What a nanobody needs to bind a NodB homology domain

An aspartate in a surface loop marks this site on a NodB homology domain-containing protein from Bacteroidota. The starting binder, a nanobody of 122 residues, reaches it with both a tryptophan and an arginine. Every structure and binding effect described here comes from computation, and none from measurement.

Target sequence: MRTLLIVMLTVFAFSSNAQFKWPNGTKAAVVFTYDDGLDCHLDVAVPQLDEFGLKGTFFCTGNSPSLYNRTEEWRAITTRGHELGNHTLFHPCDGAGRDWVKPEYDLRTYTPEQIVAELKTANTLLKAVDGKTDRSYGYTCSDYVAGGVDFTDSIKNMFVAARCDGPIPEAMNGYKTWKTPSYTSVDPDIKDLIAQVEEAKAKGTIVVFMFHSVGGGYLNTAADVHKKLLQYVSENSDDLYSDSFINVMKYVKENQ

Starting nanobody: DVQLVESGGGSVQAGGSLRLSCAASGRTLSVLAMAWFRQAPGKEREFVVAIDLIGGGASYADSVKGRFTISVDNAKDTVYLQMNSLKPEDTAVYYCAAGSWPSRRTERYHYWGLGTQVTVSS

Modelled complex:
Amino acid sequence: MRTLLIVMLTVFAFSSNAQFKWPNGTKAAVVFTYDDGLDCHLDVAVPQLDEFGLKGTFFCTGNSPSLYNRTEEWRAITTRGHELGNHTLFHPCDGAGRDWVKPEYDLRTYTPEQIVAELKTANTLLKAVDGKTDRSYGYTCSDYVAGGVDFTDSIKNMFVAARCDGPIPEAMNGYKTWKTPSYTSVDPDIKDLIAQVEEAKAKGTIVVFMFHSVGGGYLNTAADVHKKLLQYVSENSDDLYSDSFINVMKYVKENQ
Amino acid sequence: DVQLVESGGGSVQAGGSLRLSCAASGRTLSVLAMAWFRQAPGKEREFVVAIDLIGGGASYADSVKGRFTISVDNAKDTVYLQMNSLKPEDTAVYYCAAGSWPSRRTERYHYWGLGTQVTVSS
């Protein structure tokens, strides 16, 4: 009620506390996201997700060799409920202290207009692949500053939500859909990944996993560890809601 | 869920050396970068060094380059800061910070220690 909203300037905060609920009595959300558009995503991650009836989000760089060489396979996964997300064209990052960042792709030398134009072009490329107009974004290196300017506000009309980094949130009220936390790990033990799921469940919130290589490569998660995590989540579907990043974020935005 | 504990601070005369440590404990799997920042009285917190815990690459502030060295304990989420040729200008509280990506910017770190005092007398 609008009169209650005025009198209850705190009602907006209390409405945020009015028991955000995950679907179907589930206690937490679990989201599987994968960066850079790698061959191992198609070869290992997708087959494992499909085996357990789970959905992933693949934040592809537009210049990914896998996206170029295997475009039809990347398209095909989207017909099975997996999402392609925007991870820029060229993977620009803040180059301070990062020798691998080439000068032409250093966010310190971009203008805000350049990053916005790159993201628009990457969305066009992904639309040509999967035919979809709703899109999610994954900040490359979790960087949201270009040319000294936080560009988050400039991209809100282009995306449903944007994945960043950070710890599992304490509550869904105040959840930042434009800089969502995500859990990054290298060579994790299955117990550590399950502990993240259980932390989200205990808090009534969400874990967004940020994977890179699965089954060998950089920032790796072993194939059997990835499979065991998916098995755990699928076997606990009474307690755990899982969908693509974009679908979970649509739910969050509609139910805050 | 991640705790950072600094140690090794103290007083030393100019030209001397100190070795700081920062131990990360708790749920440290997402800790892939660590850094040192410092804050002198009346000044803003200043970047000292960051290290990528995966690749081992480090980036130093110009004011400490060649005098300070960061290193990592191989099996632990612990970093050390060897501080040589100390100057009175190095006097500050030194803070350990941790996050997923190395950065010179404080807002990119999600976990912070309480700090350890370093005092360099002339």
């Amino acid at each position: 009620m609008r009169t209650l909203l005025i009198v209850m300037l705190t009602v907006f905060a209390f409405s945020s506390n009015a028991q955000f609920k995950w679907p179907n009595g589930t206690k937490a959300a679990v989201v599987f996201t994968y960066d850079d558009g790698l061959d191992c995503h198609l070869d290992v991650a997708v087959p494992q997700l499909d085996e357990f009836g789970l959905k992933g989000t693949f934040f592809c760089t537009g210049n990914s060799p896998s996206l170029y060489n295997r475009t039809e396979e990347w398209r095909a996964i989207t017909t099975r409920g997996h999402e392609l997300g925007n991870h820029t064209l060229f993977h620009p990052c803040d180059g301070a202290g990062r020798d691998w960042v080439k000068p032409e792709y250093d966010l310190r030398t971009y203008t805000p207009e350049q990053i916005v134009a790159e993201l628009k072009t990457a969305n066009t490329l992904l639309k040509a692949v999967d035919g979809k107009t709703d899109r999610s974004y994954g900040y490359t290196c979790s960087d949201y500053v270009a040319g000294g300017v936080d560009f988050t506000d400039s991209i809100k009309n282009m995306f449903v939500a944007a994945r960043c980094d950070g710890p599992i949130p304490e509550a869904m009220n105040g959840y930042k859909t434009w800089k969502t936390p995500s859990y990054t790990s290298v060579d994790p033990d299955i117990k550590d990944l399950i502990a993240q799921v259980e932390e989200a469940k205990a808090k009534g919130t969400i874990v967004v996993f940020m994977f890179h290589s699965v089954g060998g490569g950089y920032l790796n998660t072993a194939a059997d560890v990835h499979k065991k995590l998916l098995q755990y989540v699928s076997e606990n579907s009474d307690d755990l809601y899982s969908d693509s990043f974009i679908n979970v974020m649509k739910y969050v935005k509609e139910n805050q | 869920d991640v705790q950072l504990v600094e140690s090794g601070g103290g007083s030393v005369q100019a030209g001397g050396s100190l070795r700081l440590s920062c131990a990360a404990s708790g749920r440290t799997l997402s800790v892939l970068a660590m850094a040192w920042f410092r804050q002198a009285p009346g000044k803003e917190r200043e970047f000292v060094v960051a290290i990528d815990l995966i690749g081992g690459g480090a980036s130093y502030a110009d004011s400490v380059k060649g005098r300070f060295t960061i290193s990592v304990d191989n099996a632990k989420d612990t970093v050390y800061l060897q501080m040589n040729s100390l100057k009175p200008e190095d006097t500050a509280v030194y803070y350990c910070a941790a996050g997923s990506w190395p950065s010179r910017r404080t807002e990119r770190y999600h976990y912070w220690g309480l700090g350890t005092q370093v005092t360099v007398s002339s």

Numbering is sequential along each chain and follows no antibody scheme. The aspartate is the target's Asp165, and the site extends over nearby loops to a helix bearing Asp192 and Glu199. At the start, the binder's CDR3 meets Asp165 and the target's loops around Arg98 and Ser142. CDR1 lies along Tyr183 to Pro188 and reaches the helix, while CDR2 touches Gly97 and Val186. All mutations are in the binder, and each mutant is built on the running best.

1. Is W101S an upgrade over the running best for binding? Yes, it is a predicted upgrade, and it becomes the running best. In CDR3, Trp101 rests against the target's Cys141 and Asp165 and hydrogen-bonds to Ser142. Ser101 instead hydrogen-bonds to the target's Arg98 and the backbone of Cys141. The binder's Ser100 also gains a hydrogen bond to Asp165, although its Pro102 loses a backbone bond to Arg98. This polar spot appears to suit a small hydroxyl better than a bulky ring.

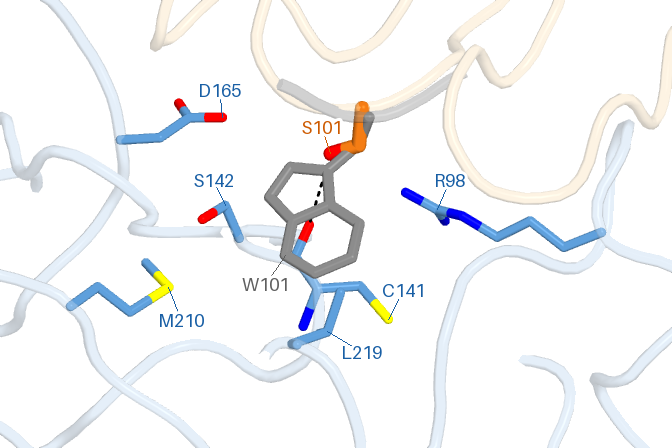
W101S near the target's Arg98, Cys141, Ser142 and Asp165, with the old side chain gray, the new one orange and target residues blue. Here and below, any dashes link polar atoms that lie close in one sampled model; the description keeps to bonds found in a majority of the models.

2. If R27N/L32V were the only difference from the running best, would binding remain the same? No, it is predicted to fall sharply. In CDR1, Arg27 forms a salt bridge with the target's Glu199, and Leu32 lies against Thr184 and Val186. Asparagine gives up the charge, and valine shortens the hydrophobic reach. The mutant has no reliable modelled placement, so its contacts are unknown and neither mutation can be singled out.

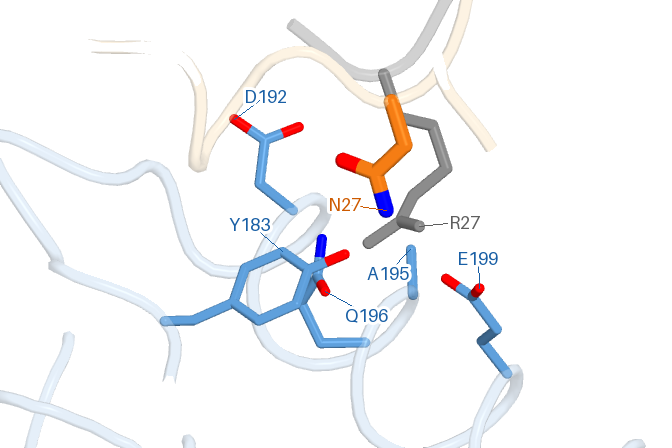
R27N with the target's Tyr183, Asp192, Gln196 and Glu199.

3. What does L32G/S59Y do to complex formation with the target? Complex formation is predicted to be strongly disfavoured, and the binder's position becomes uncertain. Glycine removes the side chain that covers the target's Thr184 and Val186. In CDR2, tyrosine puts a large ring where Ser59 only grazes the target's Ala96 and Gly97. Either could do harm. Both mutants that shorten Leu32 fare badly, which suggests its reach matters, but each carries another mutation.

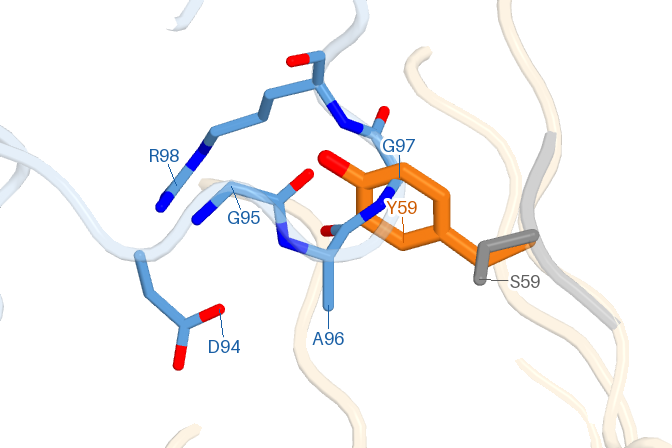
S59Y laid onto the earlier design's pose, beside the target's Asp94 to Arg98.

4. Any binding penalty from S100D? Yes, a heavy predicted penalty. The binder's Ser100, in CDR3, sits against the target's Asp165 and hydrogen-bonds to it. Aspartate would replace that hydroxyl donor with a negative charge facing another negative charge. Repulsion and the missing bond are plausible causes, though the mutant yields no dependable arrangement in which to check them.

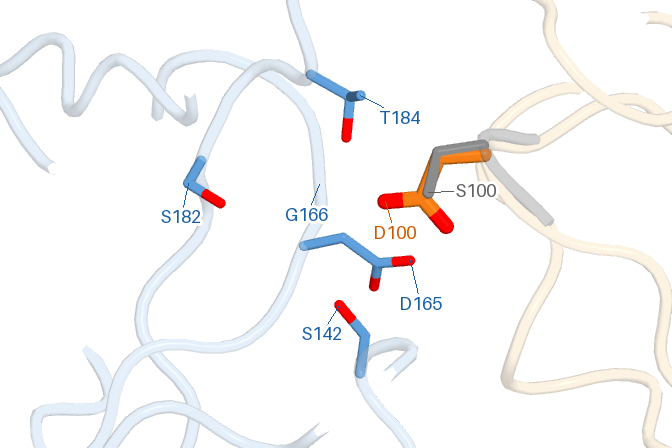
S100D laid onto the earlier design's pose, near the target's Ser142, Asp165 and Thr184.

5. Does I54K/S100R upgrade the running best for binding? No, it is a large predicted downgrade, with no convincing fit to the target. Ile54 in CDR2 lightly touches the target's Val186 and Leu219, hydrophobic neighbours with little to offer lysine. Arg100 might seem a natural partner for the target's Asp165, but it is far longer than the serine it replaces. Position 100 may need small size as well as a donor, although the lysine could also account for the loss.

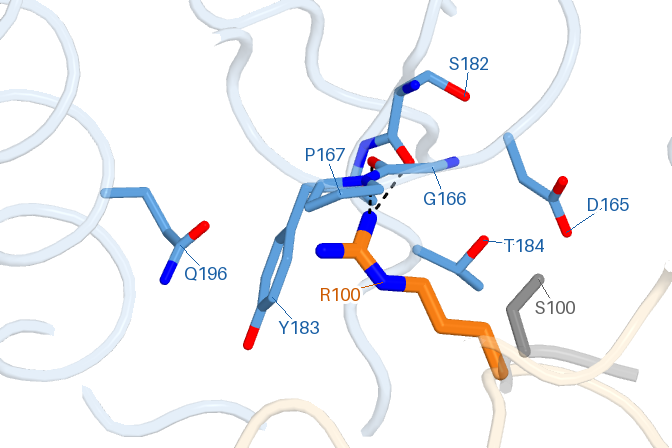
S100R with the target's Asp165, Gly166, Pro167 and Tyr183.

6. With R108Q as the only difference, would binding stay the same? No, a steep decrease is predicted. Arg108 in CDR3 forms salt bridges with the target's Asp143 and Asp165, hydrogen-bonds to the backbone of Ser142 and leans on Tyr144. Glutamine can still hydrogen-bond, but it is shorter and neutral, and this mutant cannot be placed with any assurance. The acidic patch seems to need arginine's charge and reach.

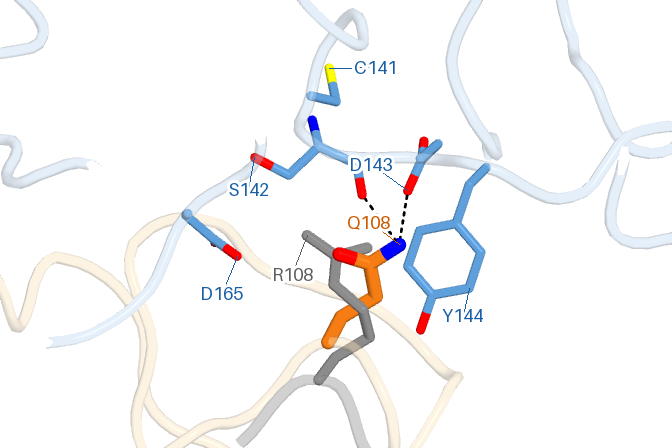
R108Q with the target's Cys141 to Tyr144 and Asp165.

7. How does E107R affect complex formation? It is predicted to be greatly disfavoured, and no trustworthy complex emerges. Glu107 in CDR3 only brushes the target's Tyr144, so its contacts do not explain a loss this large. Reversing the charge beside the binder's own Arg108 might unsettle the loop, but that is conjecture.

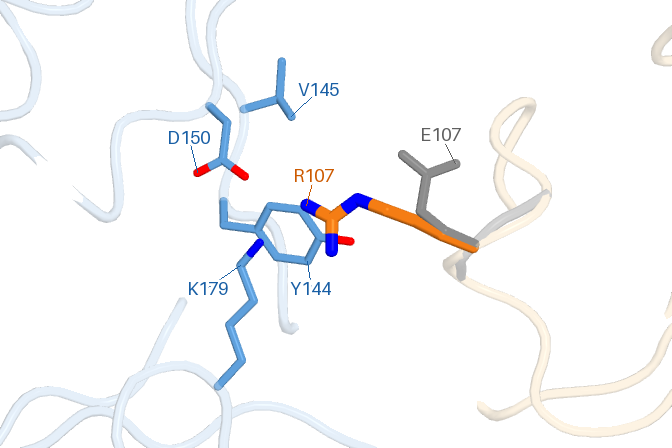
E107R laid onto the earlier design's pose, with the target's Tyr144, Val145, Asp150 and Lys179.

8. Is there a binding penalty from S59A/Y111L? Yes, a penalty is predicted. Ala59 settles against the target's Ala96, closer in contact than the serine. In CDR3, however, Leu111 keeps no lasting hold where Tyr111 skims the target's Pro167 and Tyr183. Elsewhere, the binder's Ser30 gains a hydrogen bond to the backbone of Thr184, and its Asp52 comes against Arg98. Meanwhile its Leu29, Leu32 and Arg105 lose their packing with Pro188, Val186 and Val145, respectively. The binder appears to shift at the expense of hydrophobic contact, and either mutation could be responsible.

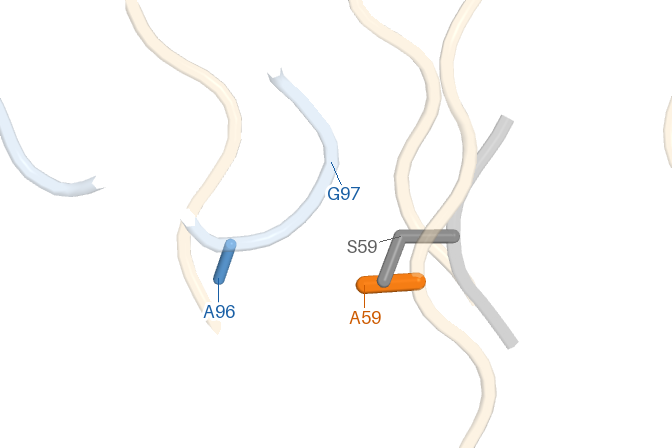
S59A beside the target's Ala96 and Gly97.

9. Is R27K an upgrade for binding? No, it is predicted to be a sideways move, and the running best keeps Arg27. Lysine retains the positive charge but loses the salt bridge to the target's Glu199 and finds no stable partner. The bridge therefore seems to contribute little. That points toward L32V as the trouble in R27N/L32V, although asparagine also removes the charge and is never tried alone.

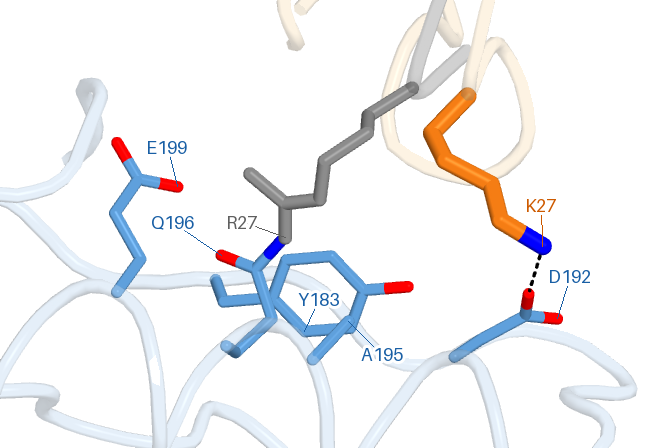
R27K with the target's Asp192, Ala195, Gln196 and Glu199.

10. If P102I/R105Y were the only difference, would binding be unchanged? No, it is predicted to increase greatly, and this mutant becomes the running best. Both positions are in CDR3. Pro102 rests on the target's Arg98, whereas Ile102 covers Gly97 as well and restores the backbone hydrogen bond to Arg98. Tyr105 lies against the target's Val145, as Arg105 does before it. Isoleucine may let the backbone fit better, and an aromatic ring may suit valine better than a charged side chain does. The gain belongs to the pair, since neither is tried alone.

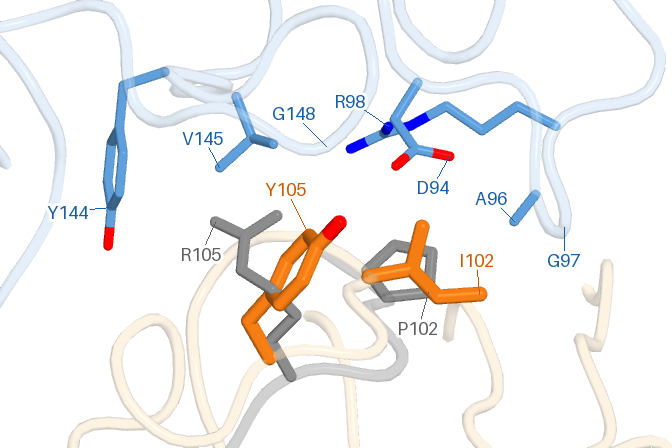
P102I/R105Y with the target's Gly97, Arg98, Tyr144 and Val145.

11. What does R104T/T106E mean for complex formation? It is predicted to be favoured, and both mutations join the running best. Thr104 makes only the glancing contact with the target's Ala96 that Arg104 makes, and position 106 has no consistent contact before or after. The contacts thus leave the gain unexplained. A less positive CDR3 might sit more comfortably near the target's Arg98, or hold its shape better.

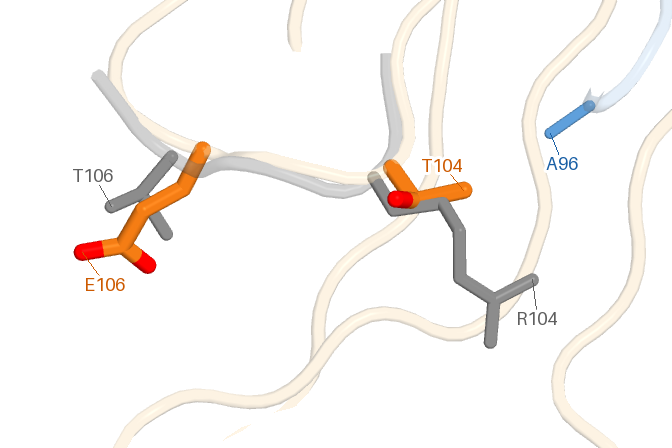
R104T/T106E with the target's Ala96.

12. Does I102W carry a binding penalty? Yes, a large one is predicted. Trp102 keeps the backbone hydrogen bond to the target's Arg98, but its side chain lies over Ala96 and Gly97, giving up isoleucine's packing with Arg98. The binder's Ser59 also loses its contact with Ala96. The ring seems too bulky for this spot, and the backbone bond is evidently not enough by itself.

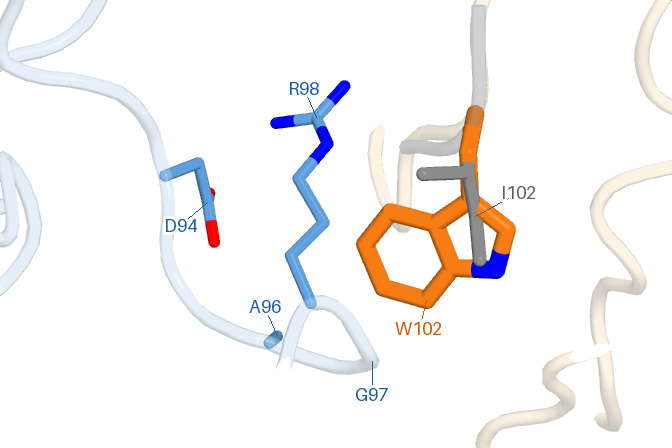
I102W with the target's Asp94, Ala96, Gly97 and Arg98.

13. Would D52Y/S100A be an upgrade over the running best? No, predicted binding takes a major downgrade. In CDR2, Asp52 scarcely meets the target's Gly97, while Tyr52 presses against Arg98 and hydrogen-bonds to it. Ala100 still touches the target's Asp165 but lacks the hydroxyl to bond with it. The binder also loses Ser101's bond to the Cys141 backbone, Ile102's packing with Arg98 and Leu29's contact with Pro188. Tyrosine may displace Ile102, and alanine may loosen the hold around Asp165, but their effects cannot be separated.

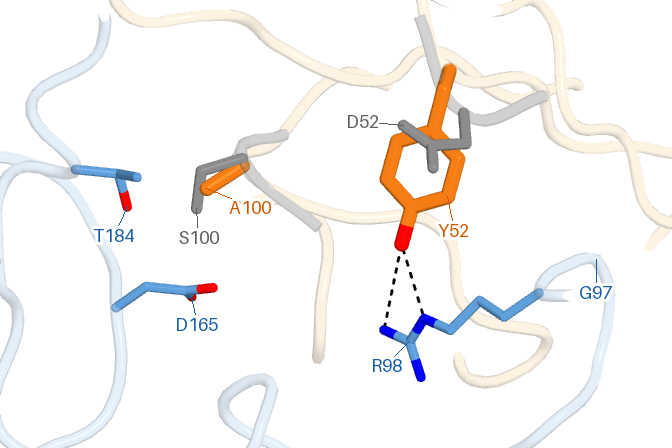
D52Y/S100A with the target's Gly97, Arg98, Asp165 and Thr184.

14. Would binding remain the same if D52H/S101Q were the only difference? No, it is predicted to drop considerably. His52 makes only faint contact with the target's Gly97 and Arg98. Gln101 preserves serine's hydrogen bond to Arg98, but merely rests against Cys141 instead of bonding to its backbone. The binder's His110 also loses a hydrogen bond to the target's Asp165. As with tryptophan, a larger residue at 101 may disturb the polar network, though the histidine at 52 could share the blame.

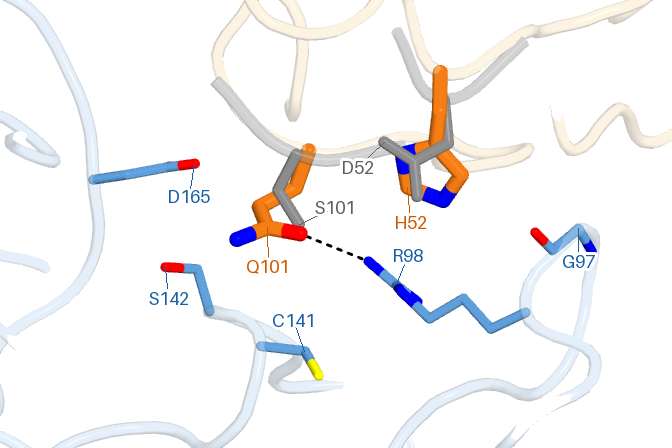
D52H/S101Q with the target's Gly97, Arg98, Cys141 and Asp165.

The best design overall is mutant 11, which carries W101S/P102I/R104T/R105Y/T106E, all in CDR3. It is predicted to bind far better than the starting nanobody, and its interface is modelled with confidence.

Final nanobody: DVQLVESGGGSVQAGGSLRLSCAASGRTLSVLAMAWFRQAPGKEREFVVAIDLIGGGASYADSVKGRFTISVDNAKDTVYLQMNSLKPEDTAVYYCAAGSSISTYEERYHYWGLGTQVTVSS

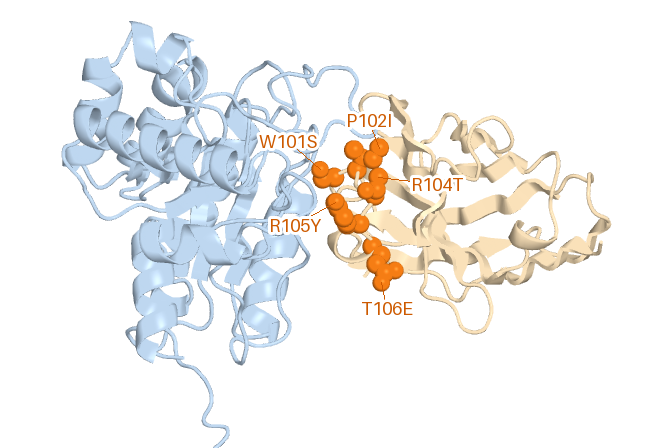
The whole final complex, with the target pale blue, the binder pale orange and the side chains that differ from the start as orange spheres.

What does this target want from a binder? The predictions favour a CDR3 that meets its acidic patch with well-fitted polar groups. Arg108 supplies a long, positive side chain for the target's Asp143 and Asp165, and Ser100 and His110 add hydrogen bonds to Asp165. A small hydroxyl at 101 links the target's Arg98 and the Cys141 backbone. Beside this network, the favoured design has a medium-sized hydrophobic residue at 102 against Gly97 and Arg98, a tyrosine at 105 against Val145, and the pairing of Thr104 with Glu106. The binder's Leu29, Leu32 and Ile54 provide hydrophobic cover around the target's Val186 and Pro188, while position 27 accepts arginine or lysine.

The predictions argue most directly against tryptophan at 101 or 102, aspartate at 100, glutamine at 108 and arginine at 107. Paired mutations also suggest caution about shortening Leu32, placing rings at 52 or 59, or making any other replacement of Ser100.